# Designing a minibinder against D-ribose pyranase

The target is D-ribose pyranase from Geobacillus kaustophilus.

Target sequence: MKKSGILNKELNTLLASLGHTDTIVIADCGLPIPNEQARIDLSLVKGFPPFLSVLDAVVDELEIEAIVLAEEIKDQNPDLYESIRARMGGVPVQFVPHEQFKAMTKQAKAVIRTGEATPYANIILRSGVSFSSKDF

Starting binder: GKSLSEMSEEEIQELAEFIKEYAVENYGFSEEGLEEEVKEAFERKRKEGMTVSMYVWYDKNGNFMLFPAFRN

Predicted structure:
Amino acid sequence: MKKSGILNKELNTLLASLGHTDTIVIADCGLPIPNEQARIDLSLVKGFPPFLSVLDAVVDELEIEAIVLAEEIKDQNPDLYESIRARMGGVPVQFVPHEQFKAMTKQAKAVIRTGEATPYANIILRSGVSFSSKDF
Amino acid sequence: GKSLSEMSEEEIQELAEFIKEYAVENYGFSEEGLEEEVKEAFERKRKEGMTVSMYVWYDKNGNFMLFPAFRN
Repeated sequence: MKKSGILNKELNTLLASLGHTDTIVIADCGLPIPNEQARIDLSLVKGFPPFLSVLDAVVDELEIEAIVLAEEIKDQNPDLYESIRARMGGVPVQFVPHEQFKAMTKQAKAVIRTGEATPYANIILRSGVSFSSKDF
Repeated sequence: GKSLSEMSEEEIQELAEFIKEYAVENYGFSEEGLEEEVKEAFERKRKEGMTVSMYVWYDKNGNFMLFPAFRN
């Protein structure tokens, strides 16, 4: 049975498969994704689904130890940037130029594409695996 | 998930109407032309042989969220 917020089967399988330090990307509609890279395409029409809605669903299911954002988001999309920071609390943030951000996304286990059409609306999420040394 | 090739034209139309209403109500989309745009998007995915899953998520405030997702 589903708990509230059941994601599609492919997304749930991806999130369950992440090991410590693995990364995934939540991307706007324009981020280039190499053909060989795994993707989960949620885009339907421009603007739908919004980036923040997808971020909320993913972070509800995933322990996040660090994030990466493009430097440009701060000046070019400040409202989204503030909304991301409000959700991420004390999670460490690394800012990089967008060209470096794109290069870093190639190392991600998968890219989740949204319909978001505002600029620089992309985030790299590094998985933190919650696992007590006392449990093994 | 359901193969889009297995959906009737009526089922795709009903899904497009539902998504249009959801997007207008929850994200402030303009209703004008949106239903047809959504339907055309589903038709393109169908021609690509994709399946669709409709996921429901409730945020911490209890708000309903809907994610159509596509795969080959």

Every structure and outcome here is a computed prediction, not a lab measurement.

## Helix 2 and the strands

The first variant changes V to M at position 38 in binder helix 2, where valine only grazes target L44 and V45. The interface is predicted to bind better. Methionine packs against both and reaches target F48, probably because its longer, flexible chain spans a gap that valine leaves. This becomes the running best.

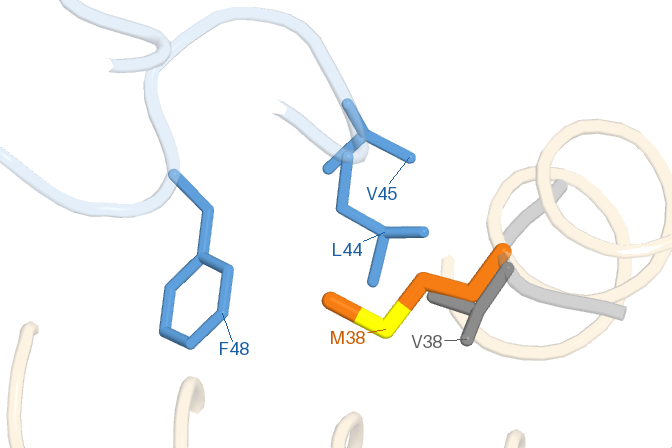
V to M at position 38, with the old side chain gray, the new one orange, and target L44, V45 and F48 blue. Only one of the repeated predictions is pictured each time, with dashes for its possible hydrogen bonds; the text goes by what most predictions agree on, which may be fewer bonds.

Next come three strand edits: Y to T at position 55, W to Y at 57 and P to L at 68. Binder Y55 touches target N8, L11, I40 and L42; W57 touches target G5, I6, D56, A57 and D60; P68 makes only glancing contact. Against the running best, the predicted outcome is a gain, and all three stay. T55 hydrogen-bonds to the target's N8 backbone and Y57 to its D60, while L68 remains peripheral. Smaller side chains with hydroxyls may suit this partly polar surface, though no edit is isolated.

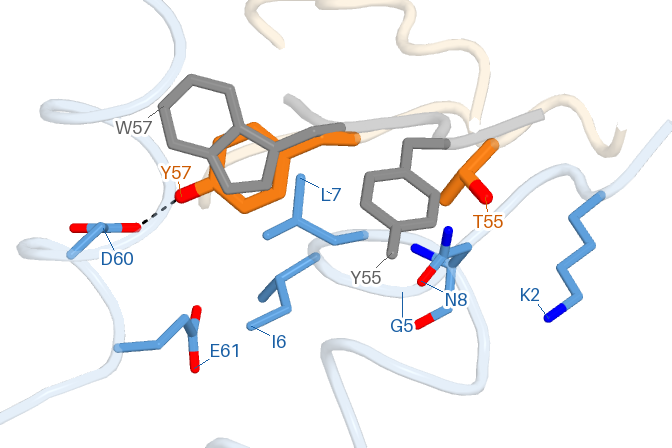
W to Y at position 57 and Y to T at 55, near target I6, L7, N8 and D60.

Binder D59, in strand 1, just brushes target D60. When D to N at position 59 is introduced, predicted binding holds steady. Asparagine makes equally little contact, suggesting the charge matters little here. The running best is unchanged.

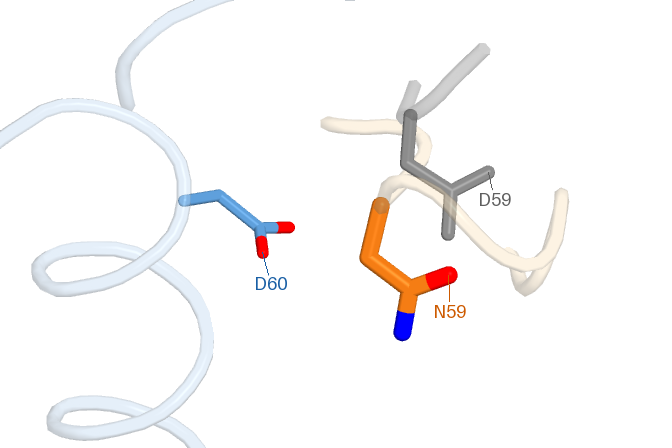
D to N at position 59, beside target D60.

Another variant combines M to V at position 38, Y to W at 57 and F to L at 67. The first two undo earlier edits facing target L44 and A57, respectively, while F67 in strand 2 rests on target L7, S53, V54 and A57. The interface is predicted to bind worse, so the edits are dropped. V38 retains only target V45, W57 lacks the bond to target D60, and L67 shifts to target L42 and P49. Any of these could contribute.

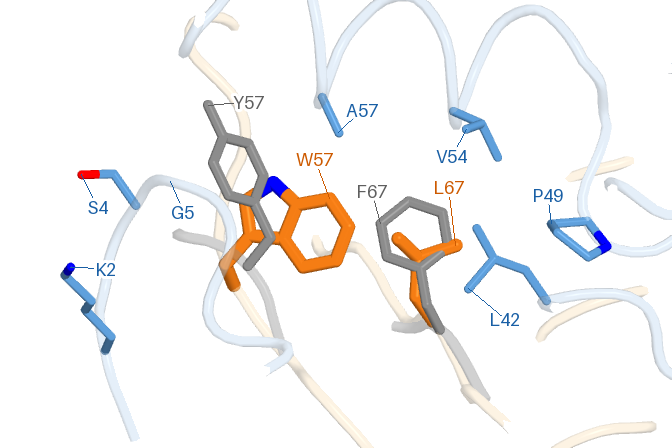
Y to W at position 57 and F to L at 67, with target S4, G5, L42, P49 and A57.

## The target's F48 loop and D41 strand

Now take F to Y at position 29 with F to R at 70. Binder loop residue F29 lies against target G47 and F48, while F70 in strand 2 pairs backbones with target D41 and covers S43 and L44. The predicted outcome is a large loss, and neither edit stays. The binder cannot be placed reliably, leaving no contacts to interpret. Adding polarity at two hydrophobic contacts is a plausible cause.

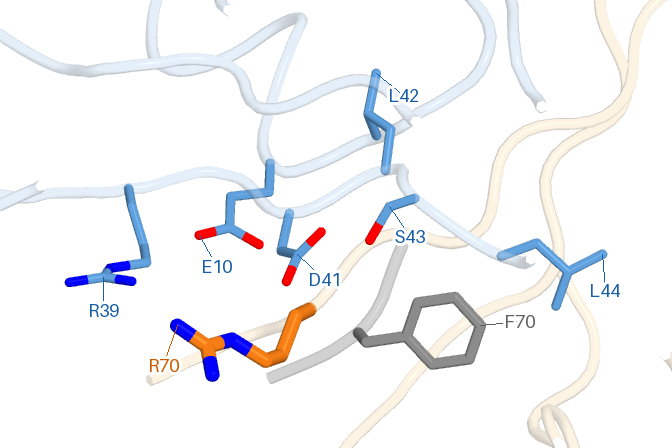
F to R at position 70, with target D41, L42, S43 and L44.

Binder I19 in helix 1 touches target F48, and R71 in strand 2 forms a salt bridge with target E10. With I to T at position 19 and R to Y at 71, predicted binding improves, and both carry forward. T19 still meets F48, while Y71 packs against and hydrogen-bonds to E10, which also gains a bond from binder S53. That broader contact may outweigh an exposed salt bridge, but the edits are not separated.

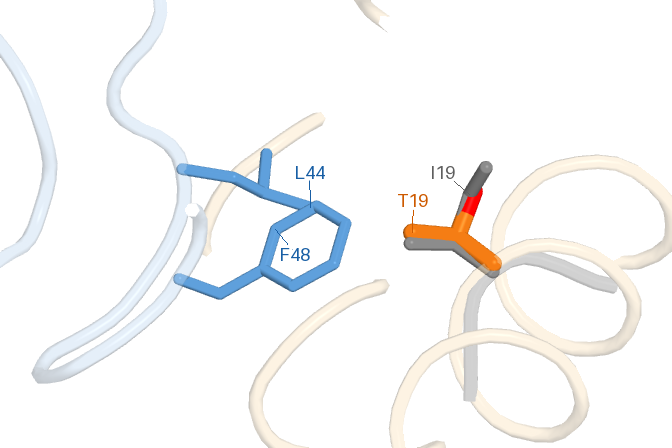
I to T at position 19, near target L44 and F48.

## The turn between the binder's strands

The next edits are D to E at position 59 and K to L at 60. D59 has no consistent target partner, and K60 only skims target D60. This variant is predicted to bind worse and is set aside. E59 meets target K2 as binder Y58 loses it, and L60 finds no lasting contact. Removing a positive charge near target D60 may be unfavorable.

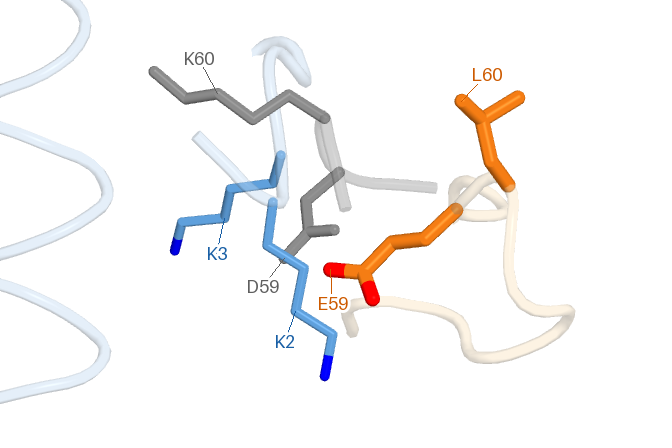
D to E at position 59 and K to L at 60, near target K2 and K3, with the old binder overlaid on the new pose.

K to A at position 60 is then paired with L to S at 66 in strand 2. The old residues lightly touch target D60 and F48, respectively. The computed outcome is a large loss, and the pair is discarded. Neither new residue holds a contact, and the binder's hydrogen bonds to target E10 disappear. Such faint original contacts hardly explain the drop; perhaps L66 supports the binder's fold.

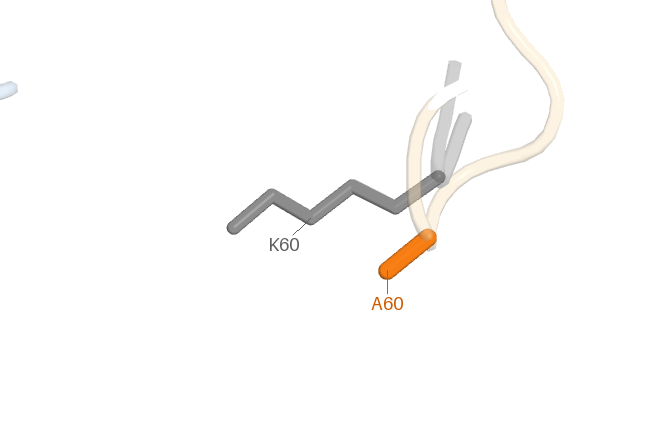
K to A at position 60, with the old binder overlaid on the new pose and no target residue close enough to draw.

## Around target V45 and F48

F to Y at position 29 returns, now with M to I at 38. F29 touches target G47 and F48, and M38 spans target L44, V45 and F48. Predicted binding declines sharply, so the running best stands. Y29 hydrogen-bonds to the target backbone from K46 to F48, but I38 reaches only target L44. The new bonds may not repay the cost of burying a hydroxyl and losing methionine's reach.

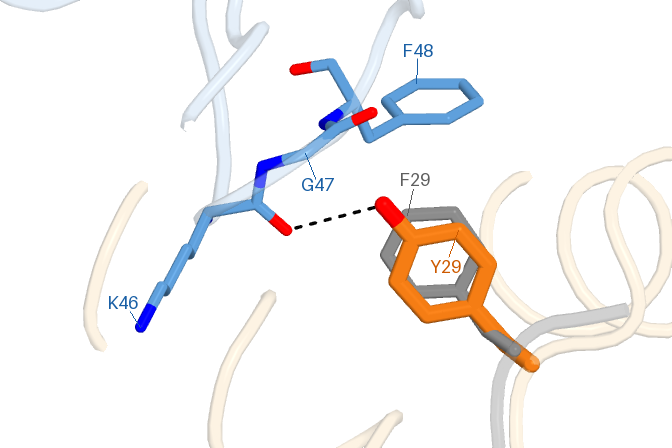
F to Y at position 29, beside target K46, G47 and F48.

In the helices, the next variant makes Y to N at position 27 and E to I at 37. Y27 contacts target F48 and P50 and hydrogen-bonds to target S53, while E37 leans on target V45. The interface is predicted to bind about the same, and neither edit is adopted. Contact with target S53 goes, but F48, P50 and V45 stay covered, which may be what matters.

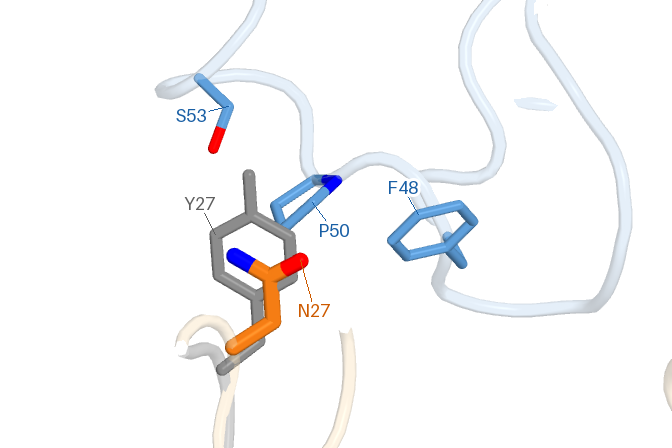
Y to N at position 27, with target F48, P50 and S53.

## The sheet face and its edge

Next are T to Y at position 55 and F to L at 67. T55 sits on target N8, and F67 on the target helix at S53, V54 and A57. Against the running best, the predicted outcome is a loss, and both are dropped. Y55 bonds to the target's K9 backbone, while L67 moves to target N8 and L42. Leucine again leaves the helix, possibly because it lacks the ring's reach.

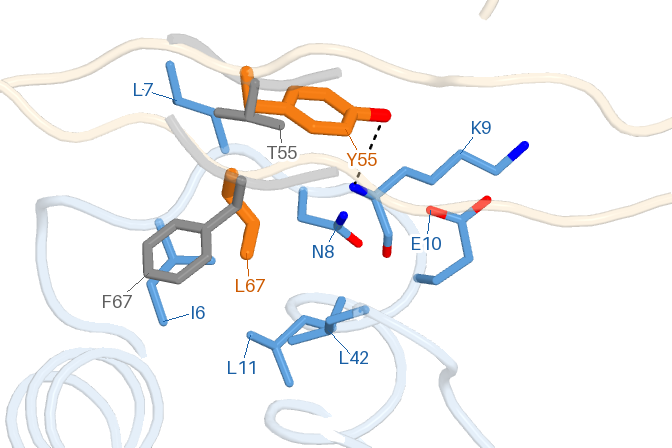
F to L at position 67 and T to Y at 55, near target L7, N8, K9 and L42.

D to E at position 59 now accompanies F to I at 70. D59 has no regular partner, whereas F70 bonds to the target's D41 backbone and lies along L42 to L44. Modelled binding declines steeply, and neither edit is kept. E59 stays unengaged, and I70 loses the backbone bond and most of the packing. A branched aliphatic chain may seat this strand poorly.

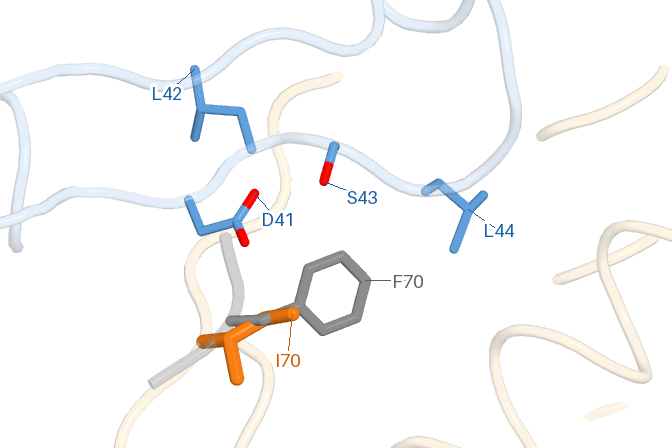
F to I at position 70, alongside target D41 to L44.

Binder K45 in helix 2 forms a salt bridge with target D41, bonds to the target's S43 backbone and touches its L44. With K to R at position 45, the interface is expected to bind no differently, so lysine stays. Arginine keeps both polar links and adds another to S43, but gives up L44 and approaches the positive target R113. These effects may cancel.

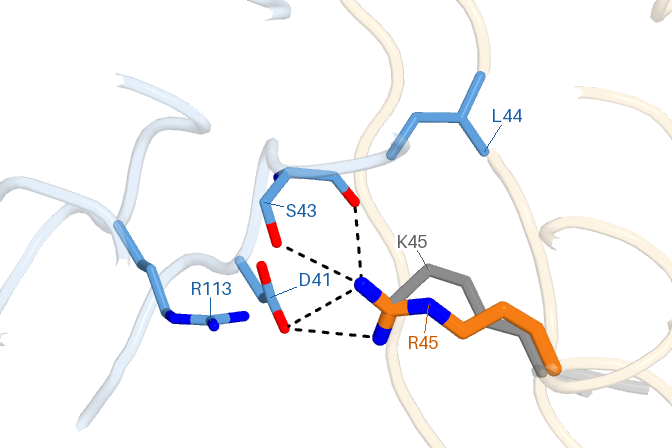
K to R at position 45, among target D41, S43, L44 and R113.

Then comes D to N at position 59, still clear of the target, with F to W at 70, where phenylalanine runs along target D41 to L44. The predicted outcome is a gain, and both join the running best. W70 keeps the backbone pairing, packs against target D41 and hydrogen-bonds to the target's S43 backbone. Since N59 alone was neutral earlier, tryptophan probably drives the gain by offering both a ring and an NH donor.

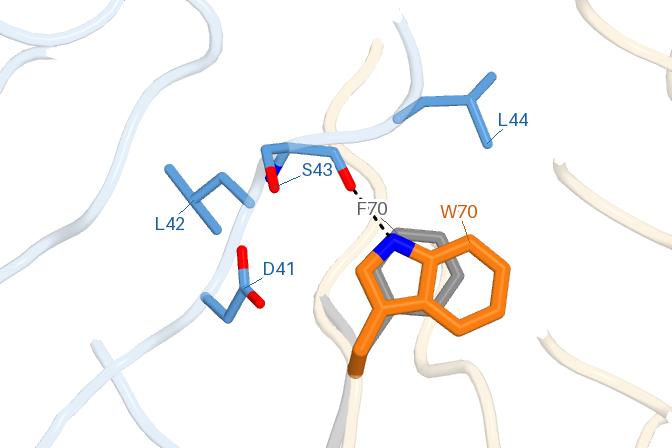
F to W at position 70, alongside target D41 to L44.

## From the target's loop to its helix

Another variant combines F to L at position 29, L to A at 34 and F to L at 67. F29 covers target G47 and F48, L34 in helix 2 grazes target V45, and F67 meets target S53, V54 and A57. Predicted binding declines sharply, and the edits are rejected. L29 only brushes target G47, A34 has no stable contact, L67 moves to target L7, and binder W70 loses its backbone pairing. Shrinking all three side chains likely leaves the interface underpacked.

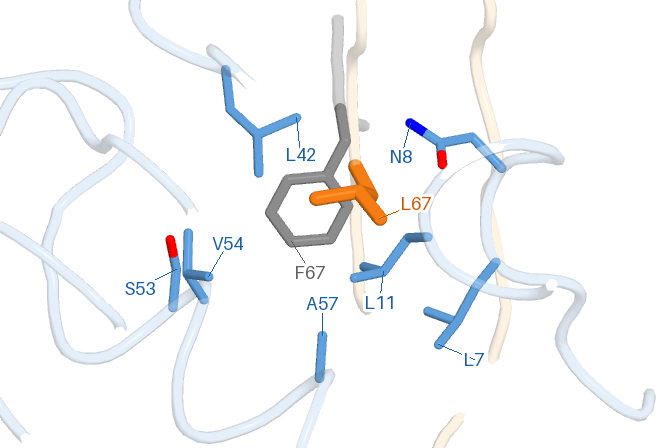
F to L at position 67, with target L7, S53, V54 and A57.

In helix 1, T to R at position 19 is paired with Y to Q at 27. Both old residues touch target F48, and Y27 also engages target P50 and S53. This variant is predicted to bind far worse and is dropped. No dependable bound arrangement emerges, so contacts cannot explain it. The earlier tolerance of N27 casts suspicion on a bulky charge beside target F48, though glutamine could also contribute.

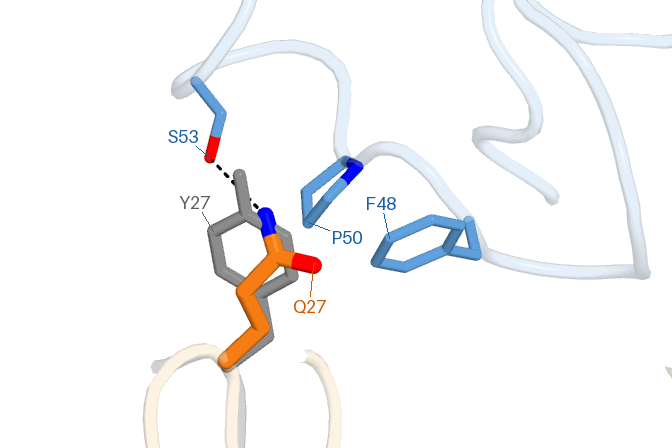
Y to Q at position 27, with target F48, P50 and S53.

## What this target wants

The best design overall is the variant that adds N59 and W70 to T19, M38, T55, Y57, L68 and Y71. Its interface is modelled with confidence, and it is predicted to bind far better than the start.

Final binder: GKSLSEMSEEEIQELAEFTKEYAVENYGFSEEGLEEEMKEAFERKRKEGMTVSMTVYYNKNGNFMLFLAWYN

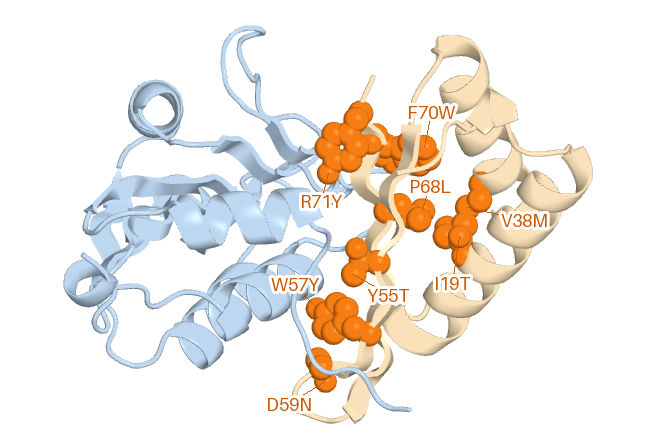
The final complex, with the target pale blue, the binder pale orange and side chains that differ from the start as orange spheres.

The predictions favor a largely hydrophobic cradle for target L44, V45 and F48. Binder T19, Y22, A23, Y27 and F29 surround F48, binder A41 and F42 cover L44, and a long, flexible M38 links the two patches.

On the strands, they favor phenylalanine at binder position 67 against the target helix, and an aromatic at 70, preferably tryptophan, with its backbone paired to target D41. Hydroxyl-bearing T55, Y57 and Y71 suit the target stretch from G5 to E10, although each arrived with other edits.

Asparagine at binder position 59, arginine at 45 and the N27/I37 pair make little predicted difference. The predictions disfavor replacing F29, leucine at 67, nonaromatic residues at 70, removing K60, and the R19/Q27 pair, though all these warnings come from combined edits. Extra hydrogen bonds offer no assurance of better predicted binding when packing is lost along with them.